# A minibinder against an SMI1/KNR4 family protein

The starting design was a 91-residue minibinder that laid its second helix across a largely hydrophobic face of its target, an SMI1/KNR4 family protein from Bacillales. All structures and outcomes here came from computed predictions of the interface, and no affinity was measured.

Target sequence: MDIELATFIDNGNLKQYTQNKIHSQNSVYGQFNDEVKSIDIGAWEVKYIDDLDGGYLYLYLPAEINKSIGGYGEVTEFLVRNQNGKLVIVDWYTGSKDSYDFIVRGENVKIHNPNIWNESEWVMELDSLEY

Starting design: MLVLAFGPRGIRIVVVILAAFLALYFGEDFDLASADAAKAEFDEEENTIRLTYTDRDGEERVIEGTYDPETDTLVVTFKYDDRDETITIRR

This is the structural model for those sequences.
């Protein structure tokens, strides 16, 4: 069974944020030799949320991250929308205290607004923190 | 087999999970923010998944995994910086 991957980020603000997030995390790994060796994603959940835009999926992904220096648990949450038969990530958040998301967006941010990256005031506030 | 028992839609969700964690934890080498950079193949007879993507140097990369229906677990192993890395997705 062939599956074309439809995971992409099509919102320009989220693309930029995600690139900064990934770059920040990988700088820490290289700087401290804190390499990820394995990831165990278990007890994950998916919820379909029906709305006027044809709905979206909420994903709750508890993971155990095993690094060369030890392991820890963290949860990553996704909002995923179906756009013309493709699955598009519209937001994601990793809840670890050391995560880029926690540092930039704060503690206990729940992802439930699929349009948050279109909210210019909020995005401008985040952009000032990322620089 | 909840992840794969959702039929084609369920395996697409698993592929999204896999791509996201590759991006988050191995993301300097994965540019998965581009929607058309990756393709996944799932072989129902062999219970294998094969994810193909293009790294930042323009090289095509392949990541392979095996699904165990007895434990409802997908295990993906790949080389990263001369080390074996593993992503496990279970329910």
């Amino acid at each position: 069974m062939d599956i074309e991957l439809a995971t992409f980020i099509d919102n320009g603000n989220l693309k930029q944020y995600t690139q900064n997030k990934i770059h920040s995390q990988n700088s820490v790994y290289g700087q401290f030799n804190d390499e990820v060796k394995s990831i165990d994603i278990g007890a994950w959940e998916v919820k379909y949320i029906d709305d006027l835009d044809g709905g979206y999926l909420y994903l709750y992904l508890p993971a155990e991250i095993n690094k060369s220096i030890g392991g820890y648990g963290e949860v990553t949450e996704f909002l995923v929308r179906n756009q013309n038969g493709k699955l598009v990530i519209v937001d994601w958040y990793t809840g670890s205290k050391d995560s880029y998301d926690f540092i930039v967006r704060g503690e206990n941010v729940k992802i439930h607004n699929p349009n948050i990256w279109n909210e210019s005031e909020w995005v401008m506030e985040l952009d000032s923190l990322e620089y | 087999m909840l992840v794969l028992a959702f039929g084609p839609r369920g395996i697409r969700i698993v592929v999204v999970i896999l791509a996201a964690f590759l991006a988050l934890y191995f993301g300097e080498d994965f540019d998965l923010a581009s929607a058309d950079a990756a393709k996944a193949e799932f072989d129902e007879e062999e219970n294998t998944i094969r994810l193909t993507y293009t790294d930042r140097d323009g090289e095509e990369r392949v990541i392979e995994g095996t699904y165990d229906p007895e434990t409802d677990t997908l295990v993906v192993t790949f080389k990263y910086d001369d080390r074996d890395e593993t992503i496990t997705i279970r329910r």

Along binder helix 2, I13, I17, F21 and Y25 rested on a surface that included target I39, W44, L59, L61 and I65. Two binder strands also made backbone hydrogen bonds: strand 1 with target M1 and I3, and strand 5 with target K37, I39 and I41. Each round applied two binder mutations to the best design so far.

## The pairing strands and their surroundings

Round 1 combined F42R in strand 1 with L51M in strand 2. F42 had packed against target M1 and paired with its backbone, while L51 only grazed target L5. The predicted hold on the target was far looser, and both mutations were dropped. The variant could not be placed reliably. Putting a charge in place of a hydrophobic ring may have been costly, but the two effects were not separated.

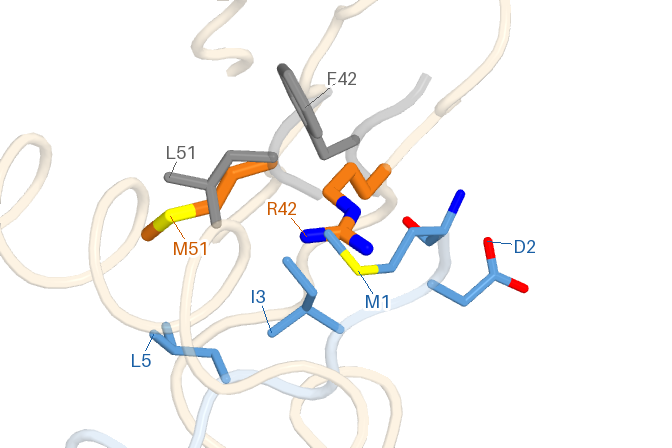
F42R and L51M, overlaid on the earlier pose near target M1, D2, I3 and L5, with old side chains gray, new ones orange and target residues blue. Throughout, dashed lines are the polar contacts of just the one model drawn; the text counts only contacts that most of the models share.

Round 2 paired A19I in helix 2 with R90M in strand 5. A19 had no consistent target contact, whereas R90 formed a salt bridge with target D40 and backbone hydrogen bonds to target I41 and W44. The variant was predicted to be a far worse binder than the starting design and was discarded. No dependable pose emerged. Losing the positive charge beside target D40 was one possible cause.

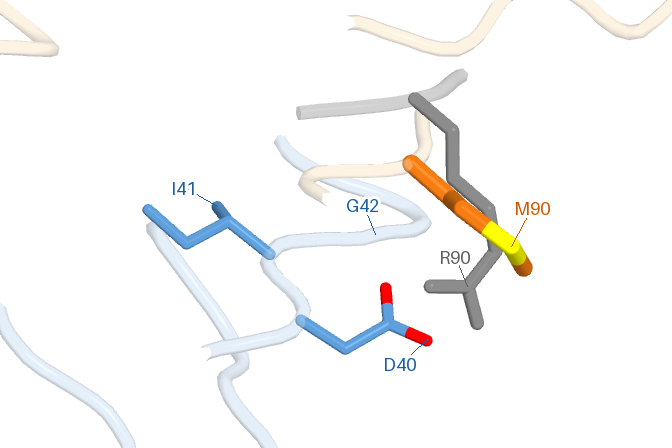
R90M, overlaid on the earlier pose beside target D40, I41 and G42.

Round 3 introduced V14M in helix 2 and E85V in strand 5. V14 had made no lasting contact, and E85 lay against target K37. Together the substitutions greatly enhanced predicted affinity, and both were carried forward. M14 reached target W44, as did binder I13, while V85 only brushed target V36 and K37. Binder I11 let go of target M1 and I3. Methionine's reach to the tryptophan ring and valine's preference for strands could each have helped.

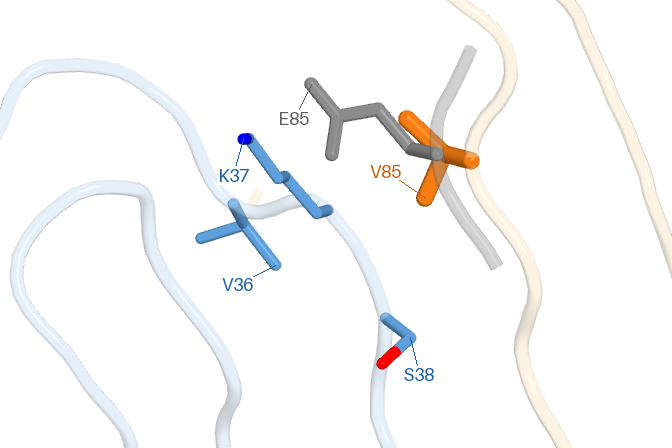
E85V beside target V36, K37 and S38.

## The helices and adjoining loops

Round 4 tried V3L in helix 1 and P8N in the following loop. In the best design so far, V3 had no stable contact and P8 barely reached target M1. The modelled hold was neither tighter nor looser, so the pair was not kept. Neither new residue engaged the target steadily, suggesting that these positions contributed little.

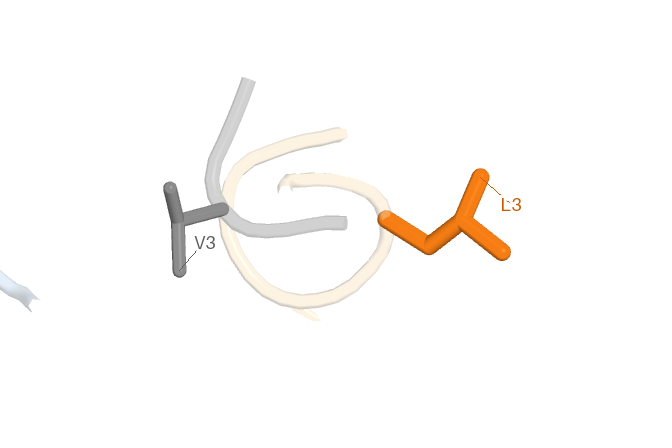
V3L, with the old binder overlaid on the new pose and no target residue near enough to draw.

Round 5 made Y25F in helix 2 and A37P in a loop. Y25 had packed against target I39 and I65 and hydrogen-bonded to target E74, while A37 skimmed target A6. The variant was predicted to bind about as well as the best design so far, which stayed in place. F25 kept both isoleucine contacts without the hydrogen bond, and P37 had no regular partner. The ring seemed to matter more than its hydroxyl.

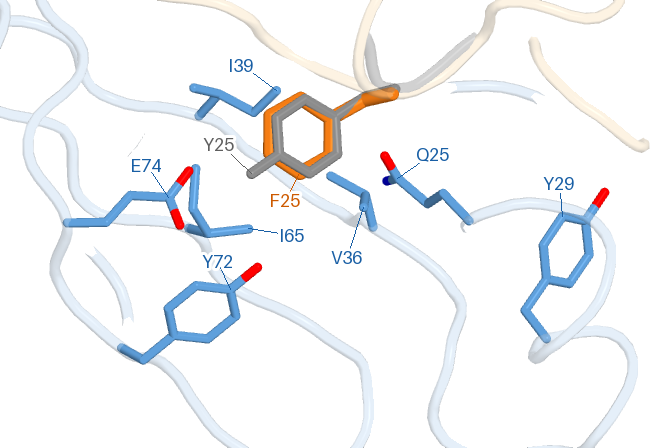
Y25F among target residues including I39, I65, Y72 and E74.

Round 6 combined Y25F with its helix neighbor L24K. L24 had rested on target K21 and W92, and Y25 again began with its contacts to target I39, I65 and E74. The substitutions enhanced predicted affinity, and both were carried forward. K24 formed a salt bridge with target E74 and a hydrogen bond to target T94, while F25 retained the isoleucine packing. Lysine was the likelier contributor, since it gave the target glutamate a charged partner and the earlier pair containing Y25F had been neutral, but it was never tested alone.

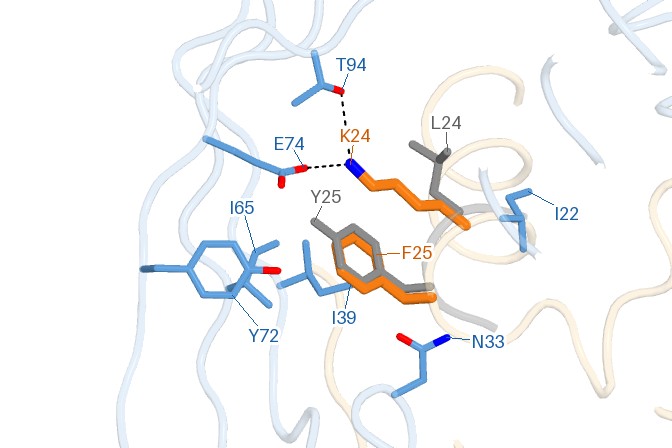
L24K and Y25F with target residues including I39, I65, E74 and T94.

## Strand 5 and the aromatic patch

Round 7 put F26R in the loop after helix 2 alongside R90M. F26 had packed against target V36. R90 had held its salt bridge to target D40 and hydrogen bonds to the target backbone at I41, G42 and W44. The computed hold was far looser, and the pair was dropped. The binder shifted, R26 only grazed target I22 and N26, and M90 lost the links to target D40 and G42. Lost hydrophobic packing, lost charge pairing or both could have been responsible.

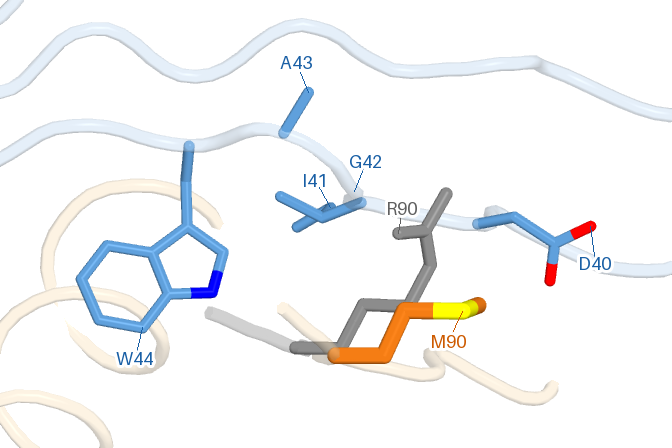
R90M beside target D40, I41, G42, A43 and W44.

Round 8 tested I87V in strand 5 and R91L at the binder's C-terminus. I87 had leaned on target I39, and R91 on target W44. The variant was a far worse predicted binder than the best design so far and was set aside. V87 still met target I39, but L91 hardly reached the tryptophan. The pose moved, and binder F42 lost its packing with target M1. The shorter side chains may have seated the strand less securely.

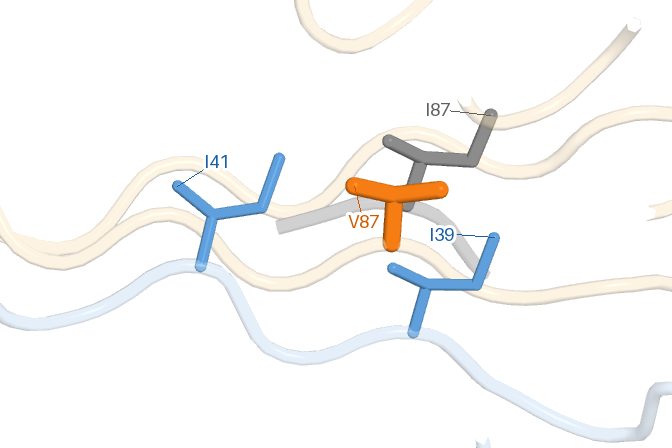
I87V next to target I39 and I41.

Round 9 made the reversion F25Y together with R90K. F25 had contacted target I39 and I65, and R90 target D40, I41, G42 and W44. The substitutions were about neutral for predicted affinity and were not adopted. Y25 hydrogen-bonded to target Y72 and E74, while K90 kept the backbone pairing but lost the salt bridge. That bridge thus appeared dispensable when a positive charge remained, although the tyrosine's new bonds might have offset a loss.

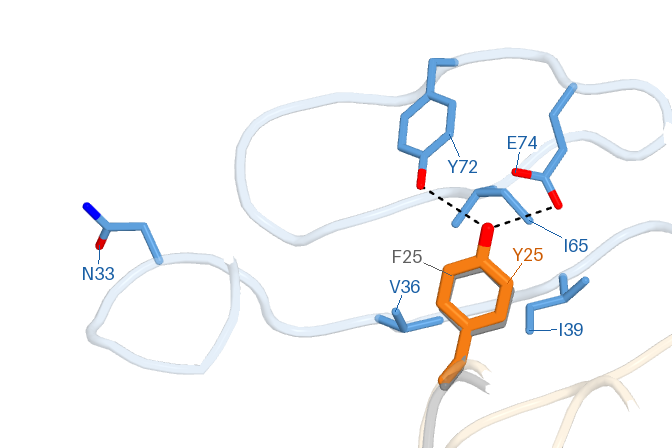
F25Y with target residues including I39, I65, Y72 and E74.

Round 10 brought F21W in helix 2 and A40P in strand 1. F21 had sat against target I39, I41 and A63, and A40 had paired with the backbone of target I3. The predicted hold became far looser, and neither mutation was kept. W21 added contacts with target I65 and E74. P40 touched target I3 and L5 but lost the backbone bond. Proline has no amide hydrogen and suits strands poorly, which offered one explanation, though the tryptophan may also have been too bulky.

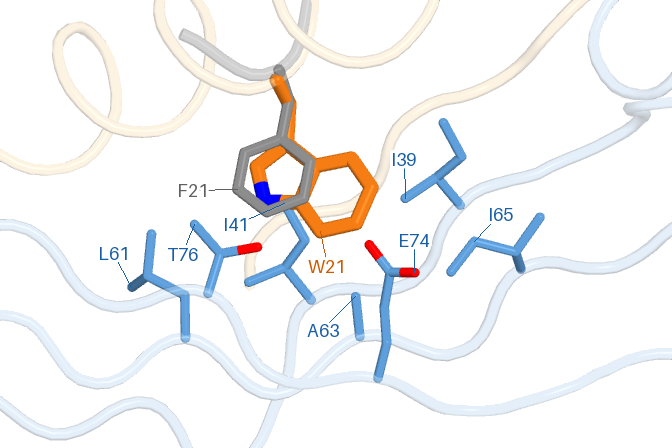
F21W among target residues including I39, I41, A63, I65 and E74.

Round 11 placed T86F and T88F in strand 5. T86 had paired with the target backbone at K37 and I39, and T88 at I39 and I41. The variant was modelled as a far worse binder than the best design so far and was rejected. Those bonds survived, and F88 lay against target D40, but binder R90 lost hydrogen bonds to target G42 and W44. The large rings may have disturbed the end of the strand.

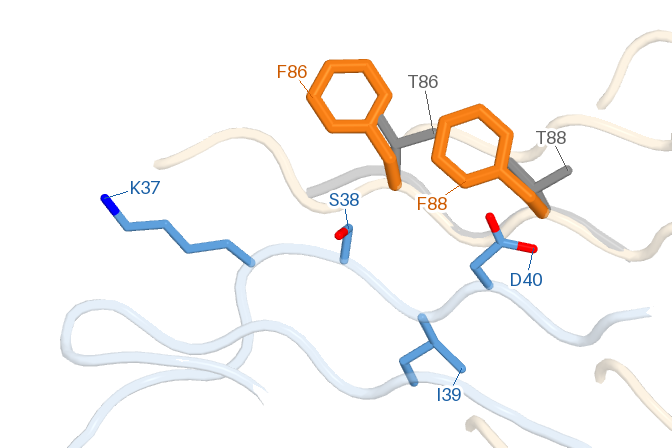
T86F and T88F along target K37, S38, I39 and D40.

## Around the target's N-terminus and W44

Round 12 joined A5L in helix 1 with F42Y. A5 had lacked a steady contact, and F42 had met target M1 through both packing and backbone pairing. The substitutions left predicted affinity essentially unchanged and were not retained. Y42 preserved both interactions, suggesting that either ring could serve there. The new leucine reached target V46 and L57 without evident benefit.

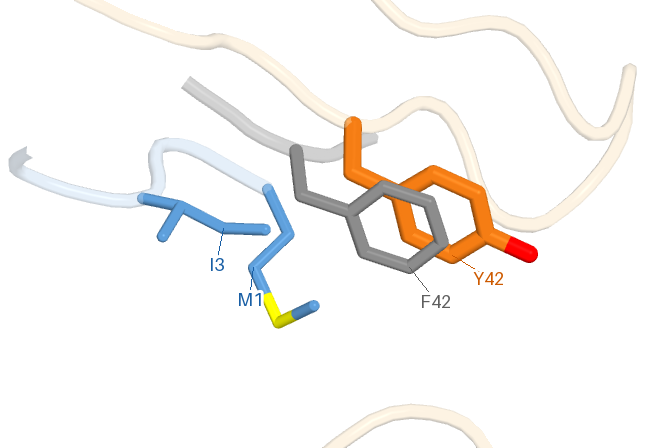
F42Y beside target M1 and I3.

Round 13 combined F6Y in helix 1 with I17M in helix 2. F6 had no persistent contact, whereas I17 nestled against target I41, W44 and L61. The modelled hold was looser, and the pair was dropped. Y6 remained unengaged, M17 lost target I41, and binder R90 lost hydrogen bonds to target G42 and W44. Branched isoleucine probably filled this spot better than flexible methionine.

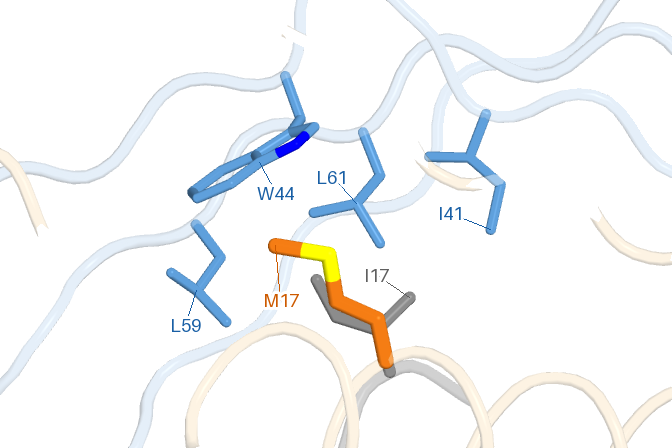
I17M among target I41, W44, L59 and L61.

Round 14 tried two loop mutations, E44L and R91F. Binder E44 had only skimmed target M1, and R91 had rested on target W44. The variant was predicted to bind far worse than the best design so far and was discarded. Both new residues kept similar contacts, so these did not explain the drop. Helix 2, however, lost some packing with target I41, W44 and L87, hinting at an indirect effect.

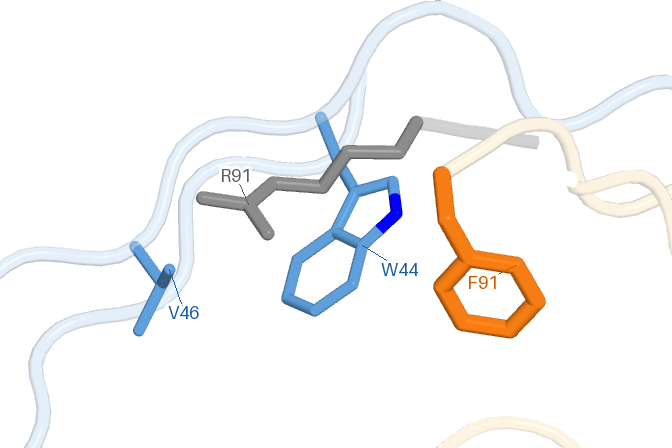
R91F near target W44 and V46.

Round 15 made I11V in helix 2 and A40L in strand 1. I11 had lightly touched target M1, and A40 had its backbone bond to target I3. The substitutions reduced predicted affinity and were not kept. V11 grazed target I3, and L40 packed against that residue but lost the backbone bond. As with proline, binder A38 also came away from target L5, suggesting that the pairing needed a small residue at binder position 40.

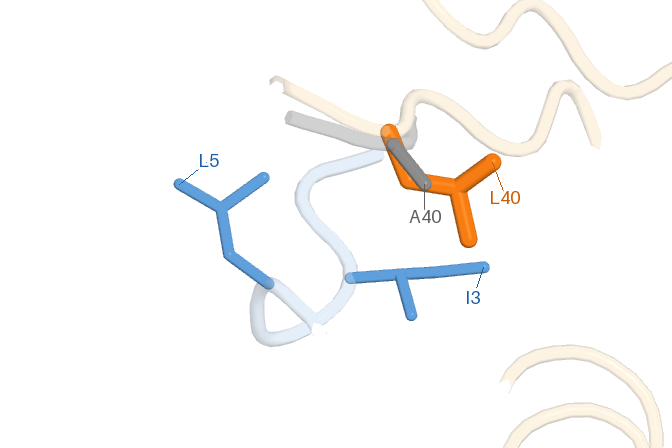
A40L beside target I3 and L5.

## The flanks of strand 5 and helix 2

Round 16 paired V85F with R91M. V85 had made glancing contact with target V36 and K37, and R91 had lain on target W44. The computed hold was far looser, and both were dropped. No trustworthy pose was available to explain why. Phenylalanine may have crowded the strand, or the loss of the terminal arginine may have mattered.

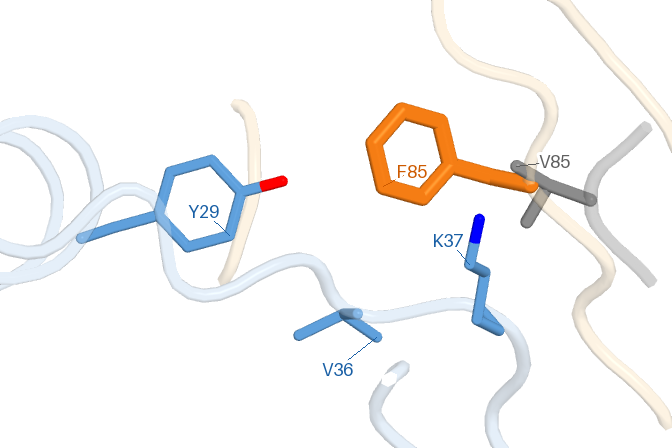
V85F near target Y29, V36 and K37.

Round 17 introduced R12H and F25L in helix 2. R12 had packed against target I3 and hydrogen-bonded to the backbone of target G85, while F25 spanned target I39 and I65. The variant was a worse predicted binder than the best design so far and was not adopted. H12 touched target M1 and I3 but lost the hydrogen bond, and L25 kept only target I39. Shorter reach at either position could have accounted for the decline.

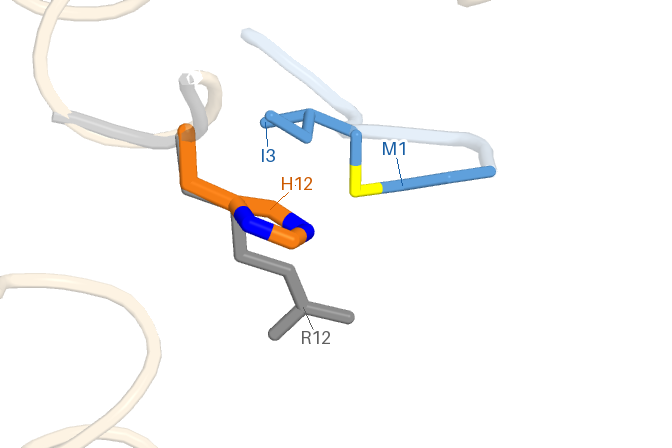
R12H near target M1 and I3, with the old binder overlaid on the new pose.

## The whole interface

The best design overall came from round 6 and carried V14M, L24K, Y25F and E85V. It was predicted to bind far better than the starting design, with a confidently modelled interface.

Final design: MLVLAFGPRGIRIMVVILAAFLAKFFGEDFDLASADAAKAEFDEEENTIRLTYTDRDGEERVIEGTYDPETDTLVVTFKYDDRDVTITIRR

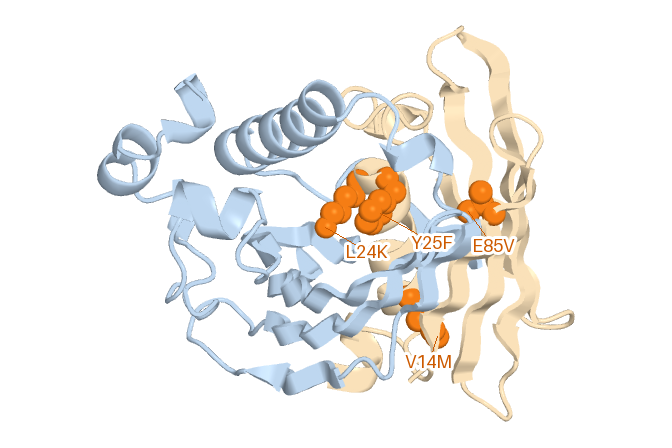
The final complex, with the target pale blue, the binder pale orange and the side chains changed by V14M, L24K, Y25F and E85V as orange spheres.

The predictions favored a hydrophobic helix supported by two paired strands, although preferences at single positions remained inferences because mutations came in pairs. On the binder helix, aliphatic side chains at positions 13 to 17 carried much of the packing, with M14 and branched I17 against target W44. The favored helix also had phenylalanine at 21, phenylalanine or tyrosine at 25, arginine at 12 reaching target G85, and lysine at 24 facing target E74. Just beyond it, binder F26 covered target V36.

On the binder strands, the predictions favored alanine at 40, an aromatic ring at 42, valine at 85, threonines at 86 and 88, and isoleucine at 87, followed by a positive charge at 90 and arginine at 91. The changes to avoid were proline or leucine at 40, arginine at 26 or 42, bulky rings on strand 5, methionine at 90 and hydrophobic replacements at 91. Extra side-chain packing brought no predicted gain in variants that gave up backbone hydrogen bonds to the target.